Side-chain swaps in a minibinder for a nuclear transport factor 2 family protein

The target is a nuclear transport factor 2 family protein from Streptomyces.

Target sequence: MDDRYAIIEICDRMGWHSDRREWDRATTLFSHKVLLDYTSLLGGSPTTVTPKEIVDSWIAVLGGYDTSQHLMTSHLVTLEGDAAECTTSFQATHRLDNPMGSPLWRIGGTYRFHLVRSTAGWKIDELAMNILWTEGNRNILDIAAERQAAKATS

Starting binder: MSEEEERRALMARFYRRFLRARRRVEESGGSDPELAERYRAMESLMARMMNGSLSDDDLEEIRSMLR

The two are predicted to dock like this:
Amino acid sequence: MDDRYAIIEICDRMGWHSDRREWDRATTLFSHKVLLDYTSLLGGSPTTVTPKEIVDSWIAVLGGYDTSQHLMTSHLVTLEGDAAECTTSFQATHRLDNPMGSPLWRIGGTYRFHLVRSTAGWKIDELAMNILWTEGNRNILDIAAERQAAKATS
Amino acid sequence: MSEEEERRALMARFYRRFLRARRRVEESGGSDPELAERYRAMESLMARMMNGSLSDDDLEEIRSMLR
């Protein structure tokens, strides 16, 4: 597979596997150490994590929604030997039926991926999210987080 | 319960409190210094939770928050 196409597919698979709750498949997209910049979402500063730690954070944030859909587009790929960068635009829609309003919460922004070639193919070793806008029913964030937390306690 | 299941449960419960704290700061317009300071501390705990570097003191603080 052409490197450009392989890189674009990996970036798209990140959203795809997350939306389908295919957590084990999602971990395979990453190097064993990843510089994660979720400061636009969670504040703080960038930190180095494992693929499992990334996916655990996705479960906490996304697992309580009925549905999520990440649209990844406008891929800009730069290749330099065994390293690459890919920047995408994204929109993520989260759906949770509730009695108090719209079931939708939406985020739009960009992702920047850095990738390295390995014996198992291209792997993400840096991931940065930059939120540009949000829209929808903010109350469902709390409801979704509560639903996910309730699954952890019985 | 495995250590993995316990860590995942802790993260989910802490994330919910994190969202509440962020919302309180936003609703106050950032004008309540005690709320802002508490929220910044939670941002730091979130990062350490994600990368697996919570100290014993951190864990006690989080468990105290979640009671």

Nothing here is measured: all structures and binding effects are computational predictions.

The starting binder is our first template, the design a candidate has to beat. A12, in its first helix, rests against the target's Q148 and A149. Is predicted binding better or worse with A12E? Much worse. No reliable bound arrangement emerges, probably because a long, charged glutamate fits poorly where a methyl group lies close against a target helix.

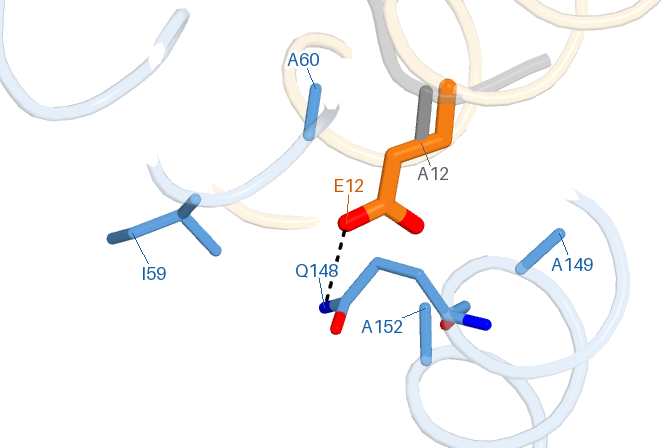
A12E near the target's I59, A60, Q148, A149 and A152, with the old side chain gray, the new one orange and target residues blue. Here and below, any dashes link polar atoms that lie close in one sampled model; some don't hold up in repeat predictions, and the text doesn't count them.

The binder's R8, on the same helix, forms a salt bridge with the target's D56, leans on I59 and sits near the like-charged K52. Is the R8Q candidate predicted to bind more strongly? No, about as well, so the template stays. Glutamine touches D56 and hydrogen-bonds to it. That bond, with relief from repulsion by K52, may make up for the lost salt bridge.

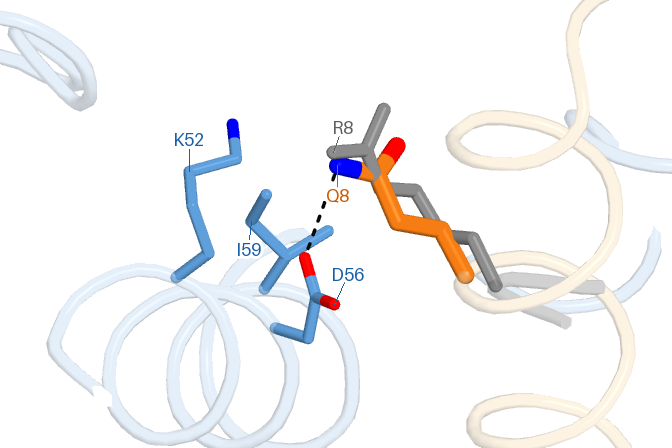
R8Q with the target's K52, D56 and I59.

In the binder's second helix, M50 lies against the target's L42. Does M50K hurt predicted binding? Yes, it suffers badly, and the candidate finds no convincing position on the target. Lysine is about as long as methionine, but its charged tip is presumably costly to bury beside a leucine.

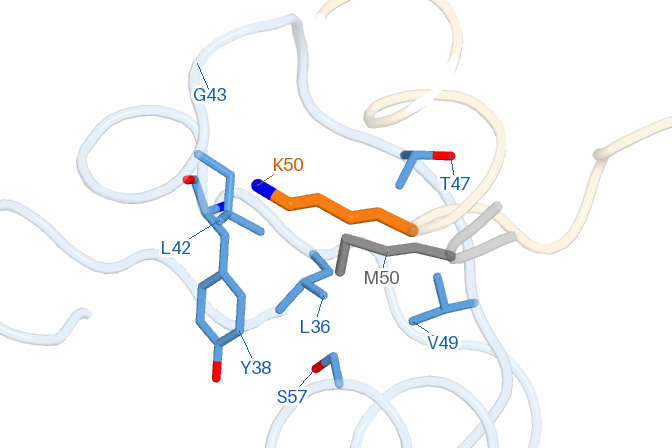
M50K, laid onto the template's pose, with the target's L36, Y38, L42, G43, T47, V49 and S57.

G52, in a binder loop, only grazes the target's E53. Does G52A improve predicted binding, or is it a liability? It improves binding, and this candidate becomes the template. The new methyl group nestles against the target's V49, E53 and I54, and the binder shifts its position.

The shift reaches the first helix. The binder's R8 now presses against the target's D56, R16 against A149 and L19 against D142. Meanwhile the binder's M11 leaves the target's A60, A12 leaves A149, and R22 gives up a hydrogen bond to the backbone of L41. Alanine probably fills a small, partly nonpolar space and may stiffen the loop, though we cannot separate those effects from the repositioning.

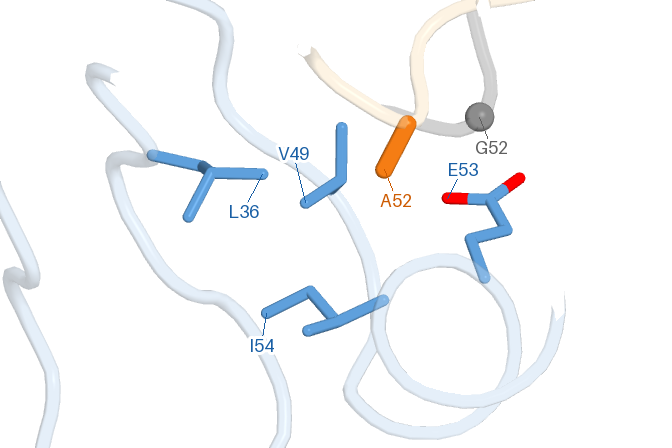
G52A, with the old binder laid onto the new pose, beside the target's L36, V49, E53 and I54.

In this template, the binder's A12 rests only on the target's Q148. Is A12E now predicted to be an improvement? No, it is a step backward. Glutamate touches the target's A60, Q148 and A149 and hydrogen-bonds to Q148, but the binder's A9 loses the target's A152, and R16 loses A145. The binder's E4 also moves away from the like-charged target residue D56. The larger side chain seems to gain its contacts at the expense of its neighbors' packing, again suggesting a tight space.

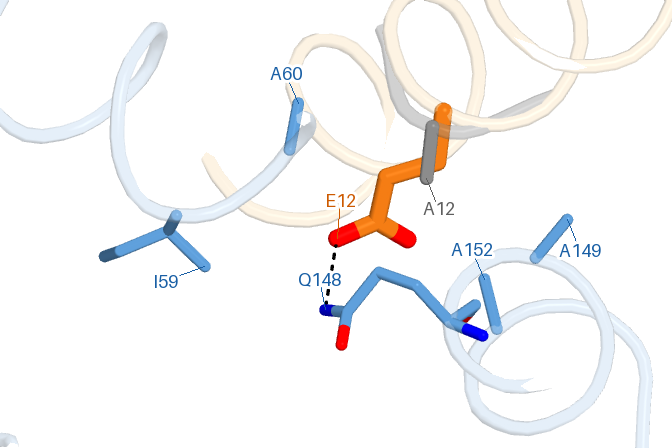
A12E with the target's I59, A60, Q148, A149 and A152.

M49, in the binder's second helix, hydrogen-bonds through its backbone to the target's S57. Should we expect M49L to be a downgrade? Yes, a large one, with no dependable model of the complex. The contact does not explain this, since leucine has the same backbone. Perhaps methionine's flexible, unbranched side chain helps this part of the binder hold its shape.

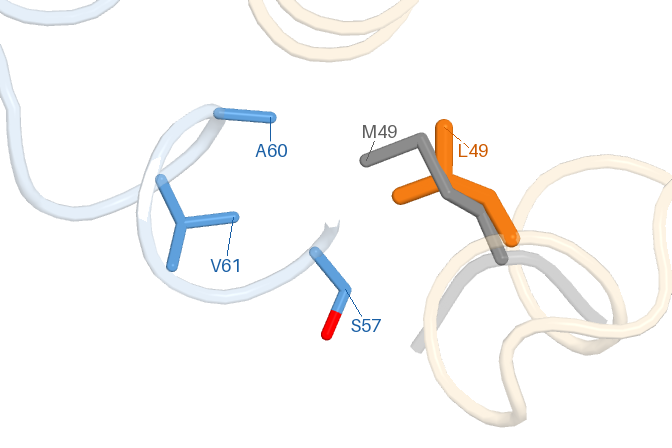
M49L with the target's S57, A60 and V61.

Near the start of the first helix, the binder's E4 lies against the target's K52 and forms a salt bridge with it, while sitting close to the like-charged D56. Is predicted binding better or worse with E4S? Neither; it is essentially unchanged, and we keep the template. Serine hydrogen-bonds to K52. Removing the charge takes away both an attraction and a repulsion, which may roughly cancel.

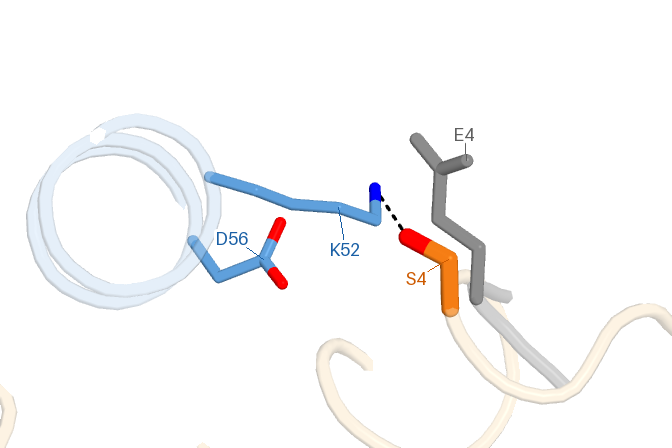
E4S with the target's K52 and D56.

One helical turn along, the binder's R7 forms a salt bridge with the target's D56. Is the R7P candidate a stronger binder in the model? No, a weaker one. Proline makes no lasting contact with the target. The binder's A12 picks up the target's A60, but E4 loses its contacts with K52 and its proximity to D56. Proline cannot donate the backbone hydrogen bond a helix needs, so local distortion may add to the cost of the lost salt bridge.

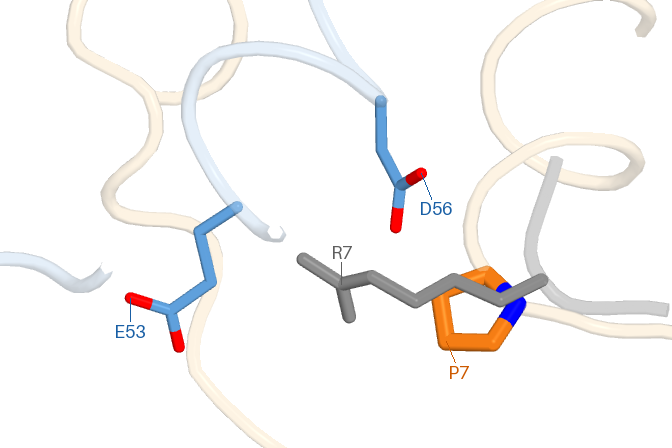
R7P with the target's E53 and D56.

Since the binder shifted, its M50 sits against the target's L41 and V61. If we swap in glutamine, M50Q, does predicted binding suffer? Yes, severely. The candidate has no well-defined place on the target. Glutamine is uncharged and close to methionine in size, so the likely trouble is its polar amide between two greasy side chains.

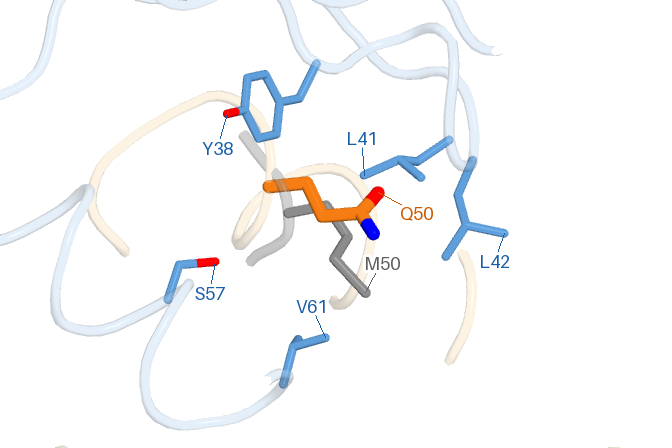
M50Q, laid onto the template's pose, with the target's Y38, L41, L42, S57 and V61.

Take the same binder methionine, still against the target's L41 and V61. Is M50K a predicted gain or a liability in this template? A serious liability, again without a credible bound arrangement. Together with the glutamine result, this suggests that the patch needs a nonpolar partner and that a similar length is not enough.

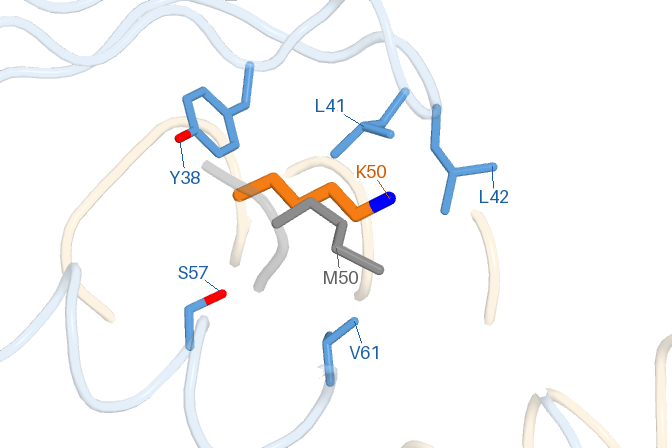
M50K, laid onto the template's pose, with the target's Y38, L41, L42, S57 and V61.

Next door is the binder's M49, with its backbone hydrogen bond to the target's S57. Would M49F be a predicted improvement on the template? No, a long step backward. Phenylalanine keeps no consistent contact with the target. The binder's A47 comes away from the target's L42, although A12 regains A149. Both leucine and phenylalanine are hydrophobic, so shape may be what matters here, with neither able to stand in for methionine in positioning the helix.

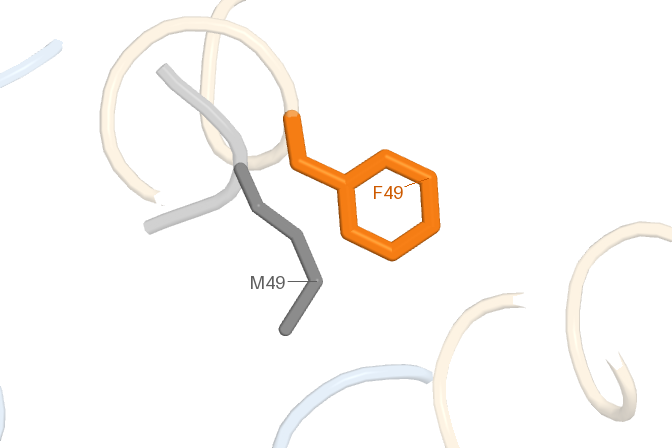
M49F, with the old binder laid onto the new pose and no target residue close enough to be drawn.

Return to the binder's E4, which touches and pairs with the target's K52 and lies near D56. Is E4M a downgrade in predicted binding? No, essentially a lateral move, and the template stands. Methionine lies against K52, while the binder's R7 comes near that lysine's like charge. With serine and methionine both tolerated, this salt bridge appears to bring little net benefit.

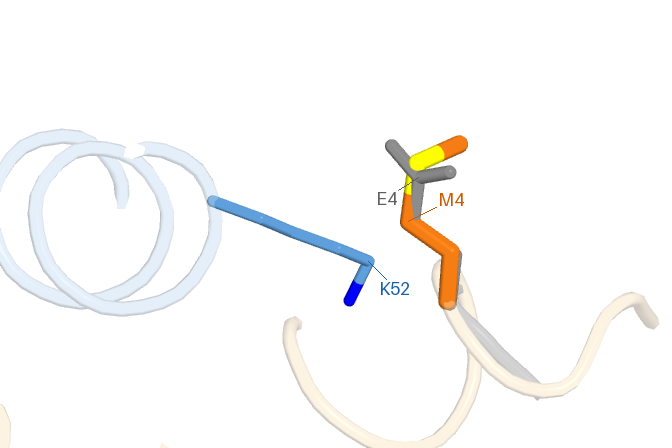
E4M with the target's K52.

Farther along the first helix, the binder's E26 forms a salt bridge with the target's R138. Is predicted binding better or worse with E26D? Neither, so the swap is not kept. Aspartate has the same charge but is one carbon shorter, and it holds no persistent contact with the target. The bridge seems dispensable, perhaps because water competes well for charges at the end of an interface.

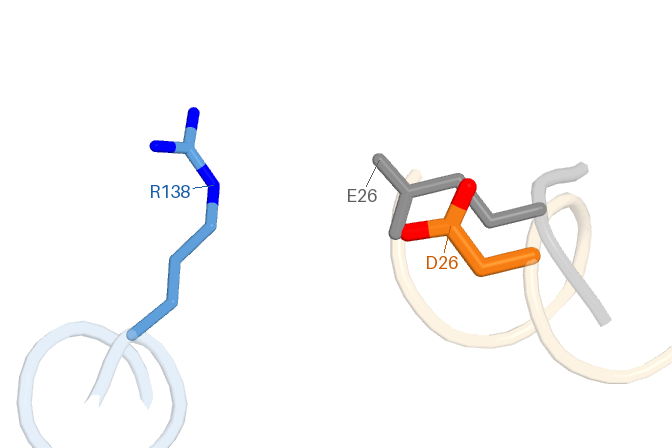
E26D with the target's R138.

M46, in the binder's second helix, rests on the target's L42. Is the M46A candidate expected to bind more strongly? Yes, and it becomes the template, carrying G52A with it. Alanine only brushes L42, but the binder's M50 now reaches that leucine, and A12 regains the target's A149. Trimming the side chain plausibly lets its neighbors settle closer, so a residue that touches the target can still be in the way.

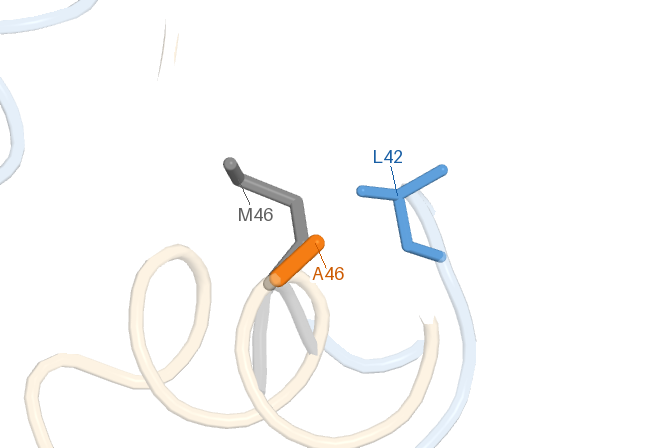
M46A with the target's L42.

The binder's N51, at the end of the second helix, lies against the target's Y38 and hydrogen-bonds to the backbone of Y38, T39 and G43. Does N51L hurt predicted binding? Yes, greatly, and no trustworthy complex emerges. Leucine resembles asparagine in size, but its side chain cannot hydrogen-bond, which probably leaves the backbone groups of this target loop without a partner.

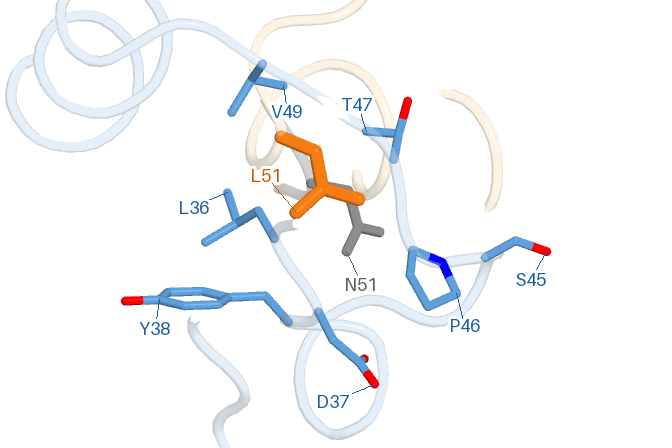
N51L with the target's L36, D37, Y38, S45, P46, T47 and V49.

With alanine now at position 46, the binder's M49 still makes its backbone hydrogen bond to the target's S57. Does M49L help predicted binding in this setting, or is it a liability? It is a major liability, and once more the binder finds no settled position. The smaller neighbor does not make leucine acceptable, and the contacts still leave the reason open.

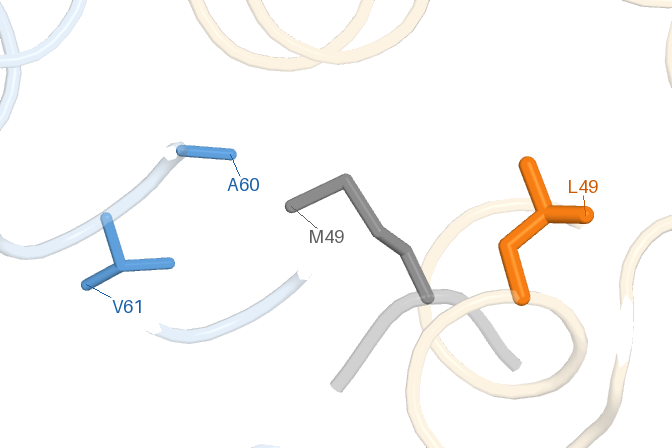
M49L with the target's A60 and V61.

The best design overall is the template carrying G52A and M46A. It is predicted to bind far better than the starting binder, and its interface is modelled with confidence.

Final binder: MSEEEERRALMARFYRRFLRARRRVEESGGSDPELAERYRAMESLAARMMNASLSDDDLEEIRSMLR

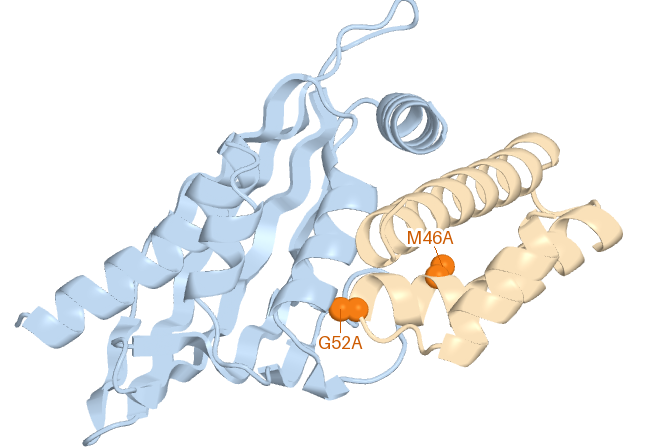
The whole final complex, with the target pale blue, the binder pale orange and the side chains changed from the start as orange spheres.

So what does this target want from a binder? The predictions put most weight on the end of the binder's second helix and the loop after it. They favor methionine at 50 against the target's nonpolar L41, L42 and V61, asparagine at 51 to hydrogen-bond with the loop backbone at Y38, T39 and G43, and methionine at 49, whose backbone meets S57. They favor alanine at binder positions 46 and 52, the former apparently making room around the target's L42 and the latter filling space beside V49, E53 and I54.

Along the binder's first helix, the predictions favor a small A12 against the target's Q148 and A149, and a helix-friendly R7 paired with D56. The binder's M11, Y15, F18 and L19 add packing, and R16, R20 and R23 form salt bridges with the target's E146 and D142, though none of these binder residues is varied here. Binder positions 4, 8 and 26 tolerate the swaps tried, even at the cost of a salt bridge.

The predictions argue against glutamate at binder position 12, proline at 7, polar or charged side chains at 50, and leucine at 51. They also argue against leucine or phenylalanine at 49, however conservative those swaps may look.